Q: What surface of the target, a methyltransferase from Anaerolineae, does this antibody Fv cover?

A: A patch of helices and neighbouring loops, where basic side chains lie among aromatic and aliphatic ones.

Q: The target sequence is: MADSTLKNGTSEHRRTFDARVYDLCRLIPVGRVTTYGWIAAAIDPPVGMEPFAFERIKPRWVGYALARCPGDVPWQRVINRQGGLSLKPGHEHQRALLEDEGVVFETSGRVNLERFGWKPNDA

The starting binder is: VH: QVQLQQPGAELVKPGASVKMSCKASGYTFTSYAITWVKQRPGQGLEWIGDIITVAGYTNYNEKFKSKATLTVDTSSSTAYMQLRSLTSEDSAVYYCARGYYDSDDFDFSMDYWGQGTSVTVSS VL: DIVLTQSPVSLAVSLGQRATISCRASESNLNIFFSQLYWYQQKPGQAPKLLIYRVDDLQSGIPARFSGSGSRTDFTLTIHPVEADDVATYYCQQTWDPTWTFGGGTKLEIK

Folding the sequences together gives this model.
Amino acid sequence: MADSTLKNGTSEHRRTFDARVYDLCRLIPVGRVTTYGWIAAAIDPPVGMEPFAFERIKPRWVGYALARCPGDVPWQRVINRQGGLSLKPGHEHQRALLEDEGVVFETSGRVNLERFGWKPNDA
Amino acid sequence: QVQLQQPGAELVKPGASVKMSCKASGYTFTSYAITWVKQRPGQGLEWIGDIITVAGYTNYNEKFKSKATLTVDTSSSTAYMQLRSLTSEDSAVYYCARGYYDSDDFDFSMDYWGQGTSVTVSS
Amino acid sequence: DIVLTQSPVSLAVSLGQRATISCRASESNLNIFFSQLYWYQQKPGQAPKLLIYRVDDLQSGIPARFSGSGSRTDFTLTIHPVEADDVATYYCQQTWDPTWTFGGGTKLEIK
């Protein structure tokens, strides 16, 4: 095997992971939301990573991927597992984008995931 | 009463290794990460890395990846950091801190700190 | 890596007055910004102590005279009113990049 395929394995796993995050996010329908954990659950562990460790780290990696996402990725449709917005100080912008899509926020500032939630691979 | 106990001082010779402990008490050890931070005399703080205690998964600052090894013993609620190939540049106080770990809200704050281990590399 | 530049490097403030500490990030490639900025206090001879998490959330047990604010690359720690117990060095920290970094610190003294 070539040394070039092994010299940056962590970076290669990260780029592959990020691409899958972006592809899954592009599938979220207008007016629906998903969670960092639901996106992460649809992504297989990189080769060589212990599955239990991957389950604990992969929502962290989803967040890092979204922070640097391409402009066509609907990052606004990804929220936390309690239905809340994770972005500060940008959460008013995210909320405005979701409200324009027809998402309704409860008085708590949270979105009802039973009503608006979307899981990858369930669509 | 969250506590992280660290040995106060280590005097070591250039080229040697040192392994220092961080003993946690007063909380569920496997529910948090342990984060390690370096502070040279009169200088600021540098992140070395963290370890997700339940899985033993490590995240390193690339600068320290060849210098430090982070491990845990969950049965004794103790985290360890080994520094190798010591030079005078490694003389510093090394803190362990409890890493709050909320990947949904991306809160990785260090909410409780040990008192630090002062490492002196004598030439 | 993200460089966090704190200003001023040091300041002296009279008791009861307002101290304002700035933290500016060198980030240049984020499309969106997560709330992953923190403030720590380090008193002489002591370990750092968490004051503010997620830009503006006050850590349990920290007096309300500490507050945080900011957006994108510009963040502020405000102490009002300043008390003698506040003599310390203050650090900002970010975790929105996989390599976590701290600011260089700001030393607060009583005038």

How should I read the results?

A: Every structure and binding outcome here is computed from modelled complexes, and none is measured. HC and LC mark the binder's heavy and light chains, and residues without a chain label are the target's. Numbering runs sequentially along each chain. Each variant is made from the running best and compared with it.

Q: Take P to E at LC position 98, in CDR-L3, where the proline rests against Y64. Does predicted binding drop?

A: No, it climbs sharply. The glutamate keeps the Y64 contact and forms salt bridges with R14 and R68, while LC D97 gives up its own bridge to R68. An acid within reach of both arginines probably explains the gain. This becomes the running best.

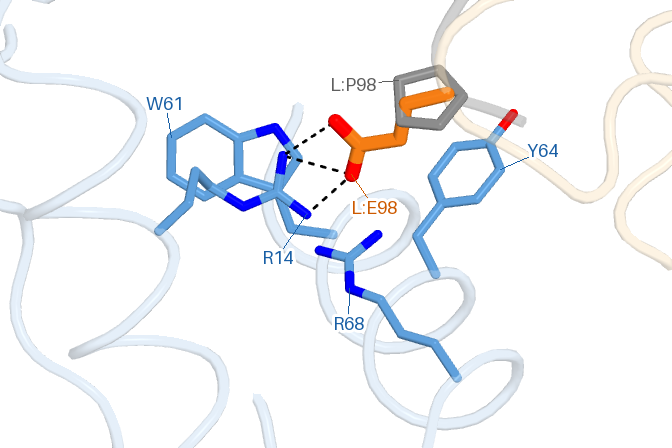
P to E at LC position 98 near R14, W61, Y64 and R68, with the old side chain gray, the new one orange and target residues blue. In every panel, a dashed line is a polar contact in that particular model; a bond that most other predictions lack is treated as absent in the text.

Q: Evaluate E to R at LC position 98, replacing the acid that bridges R14 and R68. Better, worse or equivalent?

A: A worse binder, by prediction. The arginine still touches Y64 and pairs with D18, but it puts positive charge beside R14. LC E27 and LC D97 pick up R68, apparently without making up the loss. The glutamate stays.

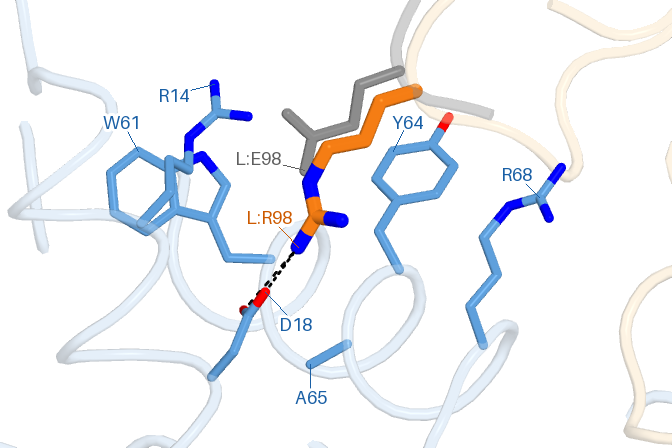
E to R at LC position 98, with R14, D18, Y64 and R68.

Q: Consider D to L at HC position 104, I to L at LC position 32 and W to Q at LC position 100. The aspartate contacts N80, bridges R81 and makes a backbone hydrogen bond with S86. The isoleucine meets W75 and L87, and the tryptophan lies against R60 and hydrogen-bonds to Y64. Does binding improve?

A: No, predicted binding declines steeply. HC L104 keeps only its contact with R81, LC L32 has no stable partner, and LC Q100 just grazes R60. Polar and hydrophobic contacts vanish together, so no single edit can be blamed.

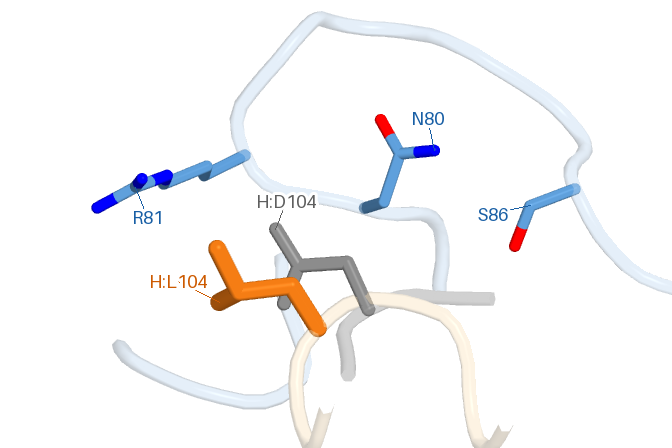
D to L at HC position 104, with N80, R81 and S86.

Q: Is W to E at LC position 100 alone, replacing the ring that meets R60 and Y64, bad news for binding?

A: Yes, modelled binding suffers. The glutamate hardly reaches R60, the Y64 hydrogen bond goes, and HC D50 loses its bridge to R60. The broad ring may hold that arginine in place, which a nearby negative charge does not appear to do.

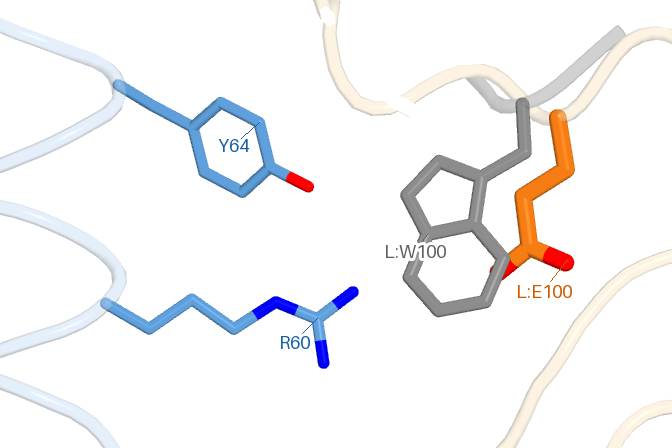
W to E at LC position 100, with R60 and Y64.

Q: In the HC, take I to R at position 52, Y to M at position 57 and Y to M at position 101. The isoleucine touches R56 and I57, the first tyrosine covers M49, A53 and I57, and the second meets R56. Briefly, the effect on binding?

A: They impair it badly in the prediction. HC R52 touches R56 and hydrogen-bonds to its backbone, HC M57 meets A53 and R56, and HC M101 has no lasting contact. HC V54 also leaves F52 and R56. Together the edits seem to loosen the hydrophobic fit of CDR-H2.

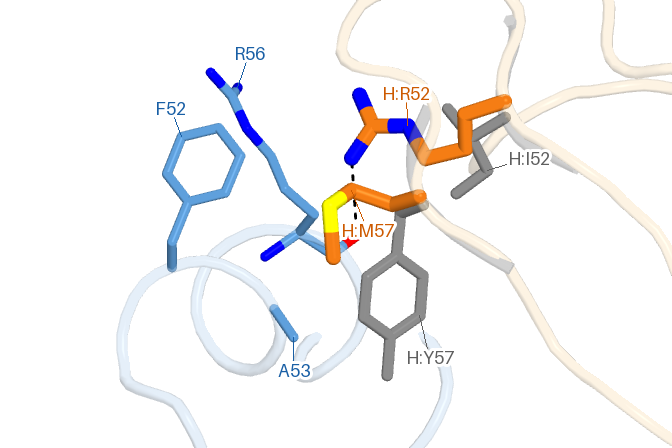
Y to M at HC position 57 and I to R at HC position 52 near F52, A53 and R56, with the old binder laid onto the new pose.

Q: Judge N to W at HC position 59, a CDR-H2 residue that only brushes I57 and R60. Does binding drop?

A: Yes, it is predicted to drop. The tryptophan settles against I57, R60 and W61, but HC I52 loses R56 and HC A55 loses F52. The bulky ring may gain its contacts at the expense of the rest of the loop.

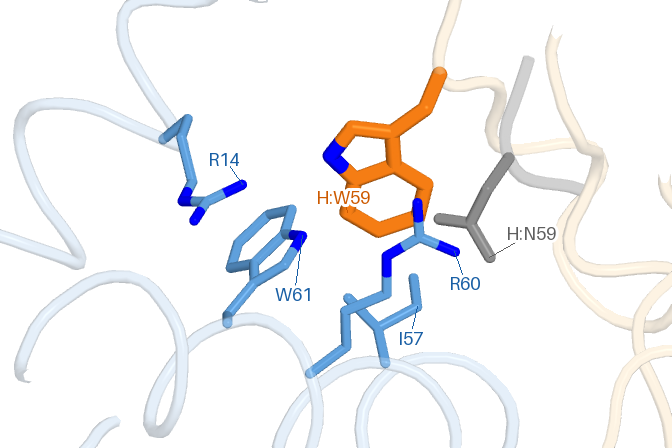
N to W at HC position 59, with I57, R60 and W61.

Q: Evaluate R to Y at LC position 54, in CDR-L2. The arginine hydrogen-bonds to the S86 backbone and lies against the similarly charged K88. Better, worse or equivalent?

A: About equivalent in the model. The tyrosine makes only glancing contact with K88. Relief from repulsion may offset the lost hydrogen bond. The running best keeps its arginine.

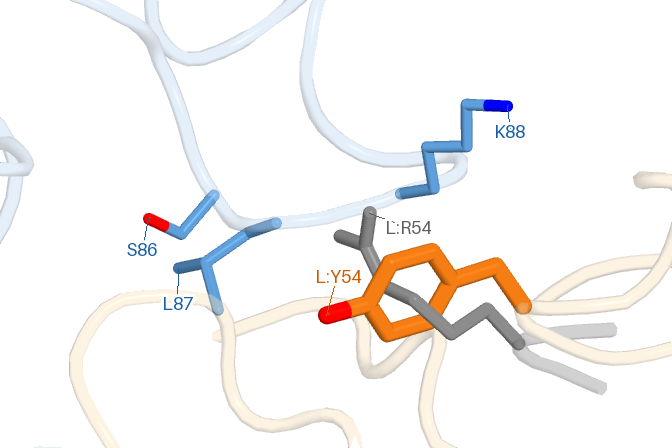
R to Y at LC position 54, with S86, L87 and K88.

Q: In the LC, take F to V at position 34, S to F at position 35 and D to L at position 97. The phenylalanine skims K88 and P89, the serine touches L87 and K88 and shares a backbone hydrogen bond with K88, and the aspartate skims Y64. Is binding improved over the running best?

A: No, computed binding declines. LC V34 meets L87, LC F35 meets K88 and P89, and LC L97 remains marginal. The backbone bond to K88 disappears, a plausible cost, although the edits cannot be separated.

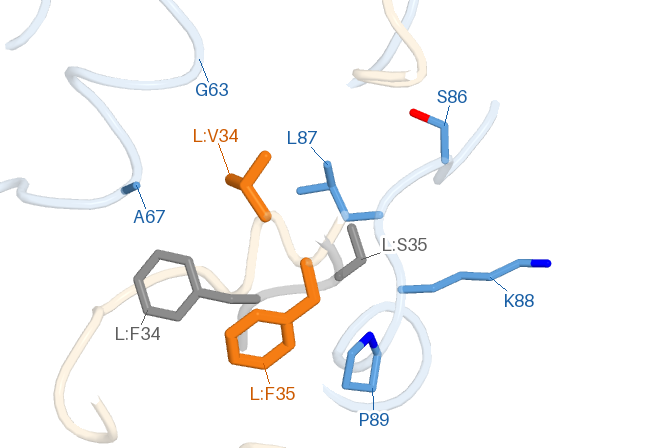
S to F at LC position 35 and F to V at LC position 34, with S86, L87, K88 and P89.

Q: Is A to L at HC position 55, where the alanine nestles against F52 and A53, bad news?

A: Yes, binding is expected to suffer. The leucine keeps both contacts and adds R56, but HC V54 loses F52 and R56, and HC I52 loses R56. The larger side chain probably crowds its neighbours off the helix.

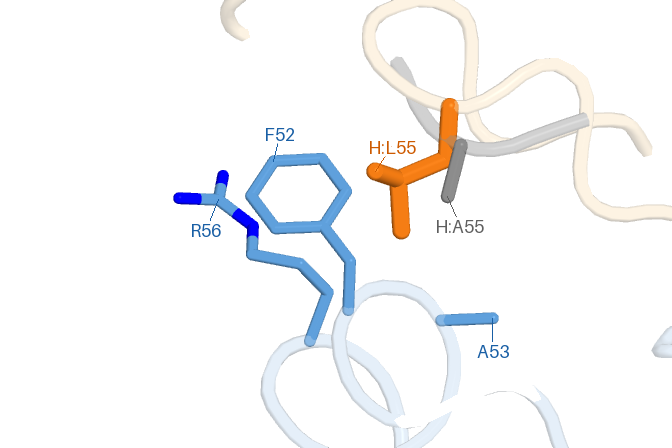
A to L at HC position 55, with F52, A53 and R56.

Q: Consider D to Y at HC position 50, Y to L at HC position 57 and R to E at LC position 54. The aspartate bridges R60, the tyrosine covers M49, A53 and I57, and the arginine touches K88 and bonds to the S86 backbone. Briefly, what happens to binding?

A: The model has it heavily impaired. HC Y50 only grazes I57 and R60, HC L57 retains just I57, and LC E54 forms no bridge to K88. LC W100 also slips off R60. Losing hold of R60 is a likely contributor, though these edits are not isolated.

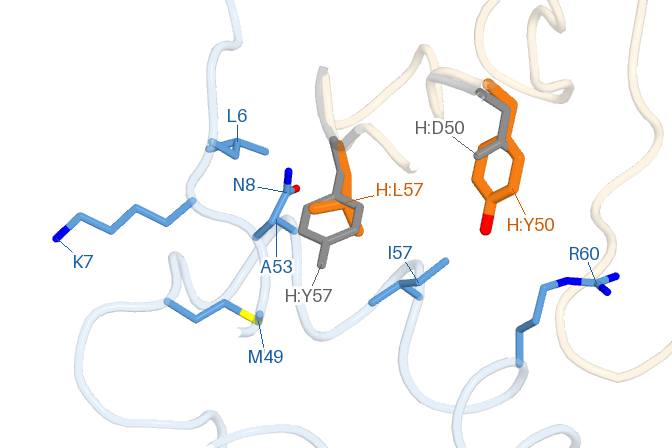
Y to L at HC position 57 and D to Y at HC position 50, with M49, A53, I57 and R60.

Q: Judge I to F at HC position 52, F to I at LC position 34 and D to E at LC position 56. The old residues respectively contact R56 and I57, skim K88 and P89, and bridge K88. Does binding drop?

A: Yes, the prediction drops. HC F52 keeps the same partners, LC I34 brushes G63 and L87, and LC E56 no longer bridges K88. That lost bridge may contribute, and it suggests that keeping a charge need not preserve its geometry.

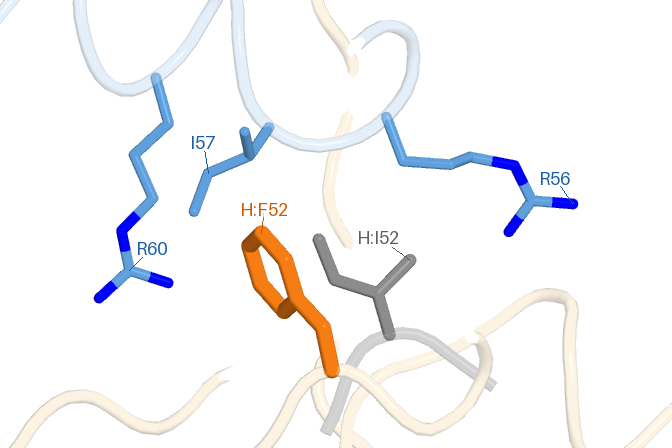
I to F at HC position 52, with R56, I57 and R60.

Q: Evaluate D to L at HC position 50, on its own, replacing the acid paired with R60. Better, worse or equivalent?

A: A far worse binder, as modelled. The leucine finds no stable contact and the binder shifts on the target, with losses extending to the bond between HC D104 and S86. The R60 salt bridge appears to anchor the whole arrangement.

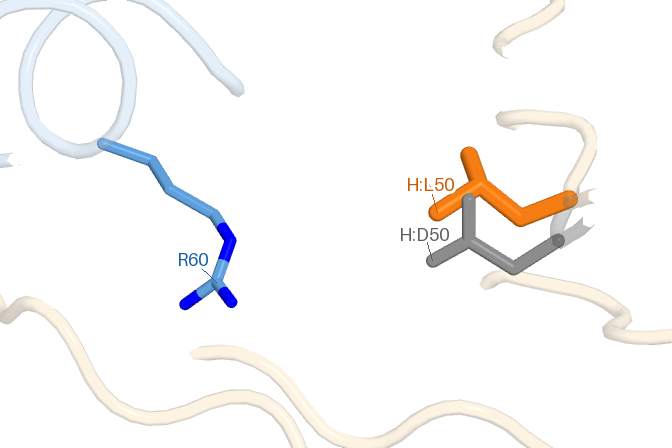
D to L at HC position 50, with R60.

Q: Take S to N at HC position 103, F to Y at HC position 108 and N to R at LC position 31. The serine has no regular partner, the phenylalanine meets R60 and Y64, and the asparagine hydrogen-bonds to the C69 backbone. Does binding improve on the running best?

A: Yes, predicted binding improves. HC N103 reaches P59, HC Y108 stays against R60, and LC R31 keeps the backbone bond while also resting on C69. LC F34 gains G63. Slightly longer side chains may fill out the interface, but the credit belongs to the group, and all are carried forward.

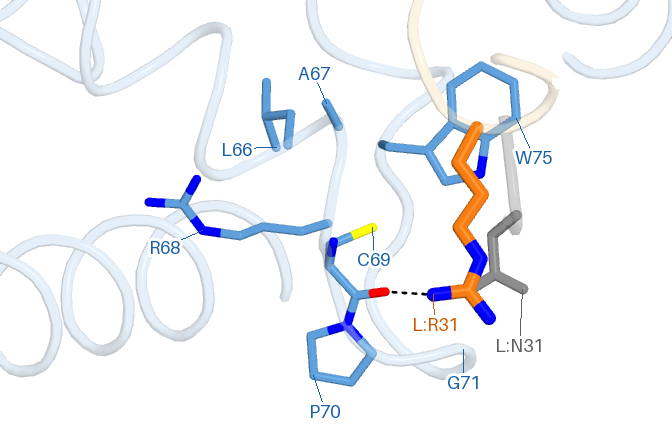
N to R at LC position 31, with A67, R68, C69, P70 and G71.

Q: Is F to Y at LC position 34, whose ring now lies against Y36, G63 and A67, bad news?

A: No, the prediction is about neutral. The tyrosine keeps G63 and A67 and trades Y36 for L87. Either ring seems to fit, with no evident benefit from the hydroxyl. Phenylalanine stays.

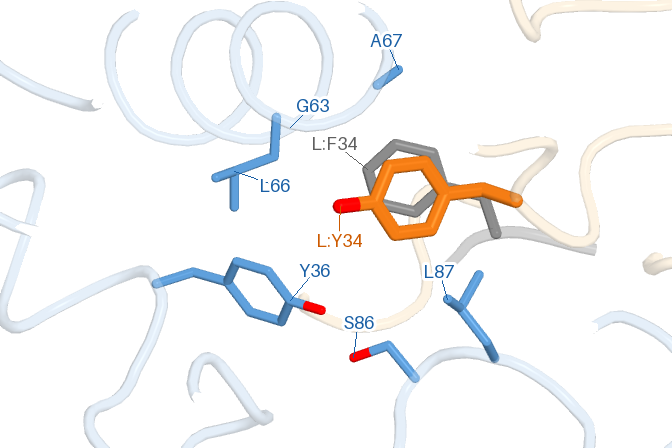
F to Y at LC position 34, with Y36, G63, A67 and L87.

Q: Briefly, D to R at LC position 97, where the aspartate scarcely touches Y64, and binding?

A: It impairs computed binding. The arginine only brushes Y64 and A67, so direct contacts do not explain the result. Swapping an acid for a base near R68 may be electrostatically unfavourable.

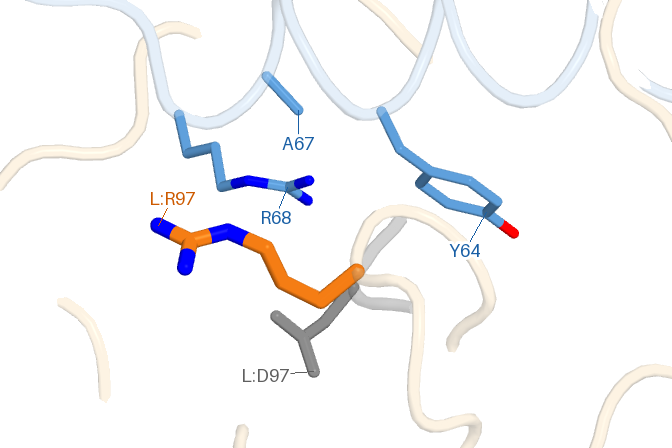
D to R at LC position 97, with Y64, A67 and R68.

Q: Judge Y to E at HC position 101, in CDR-H3, where the tyrosine now only grazes R56. Does binding drop?

A: No, it climbs in the prediction. The glutamate forms a salt bridge with R60, joining HC D50, and HC A55 gains a backbone hydrogen bond with K7. Some CDR-H2 contact with R56 and A53 is lost, but turning a little-used ring into a charge partner probably outweighs that. This becomes the running best.

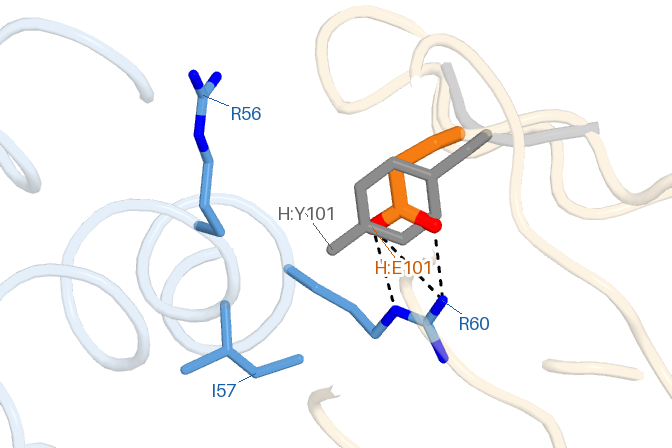
Y to E at HC position 101, with R56, I57 and R60.

Q: Which design is best overall?

A: That last one, predicted to bind far better than the start, with a confidently modelled interface. It carries P to E at LC position 98, N to R at LC position 31, S to N at HC position 103, F to Y at HC position 108 and Y to E at HC position 101.

Its sequence is: VH: QVQLQQPGAELVKPGASVKMSCKASGYTFTSYAITWVKQRPGQGLEWIGDIITVAGYTNYNEKFKSKATLTVDTSSSTAYMQLRSLTSEDSAVYYCARGYEDNDDFDYSMDYWGQGTSVTVSS VL: DIVLTQSPVSLAVSLGQRATISCRASESNLRIFFSQLYWYQQKPGQAPKLLIYRVDDLQSGIPARFSGSGSRTDFTLTIHPVEADDVATYYCQQTWDETWTFGGGTKLEIK

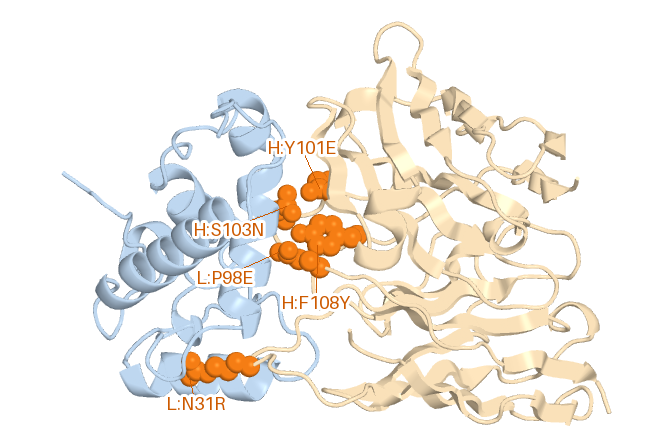
The whole final complex, with the target pale blue, the binder pale orange and side chains that differ from the start as orange spheres.

Q: What does this target want from a binder?

A: The predictions chiefly favor acids placed to reach its arginines: HC D50 and HC E101 at R60, and LC E98 between R14 and R68. HC D104 at R81, and LC D56 and LC D57 at K88, follow the same pattern, though none is tested alone.

They also favor the large ring of LC W100 beside R60 and Y64, and a small side chain at HC position 55. HC I52, HC V54 and HC Y57 supply hydrophobic contact around F52 and I57, while LC I32 fits against W75 and L87. LC position 34 accepts phenylalanine or tyrosine, and LC position 54 accepts arginine or tyrosine.

The modelled results argue against removing the acid at HC position 50, placing arginine at LC position 97 or 98, and adding bulk at HC position 55 or 59. Even an acid is disfavored when it replaces LC W100, so negative charge is expected to help where it reaches a partner without sacrificing a well-fitted side chain.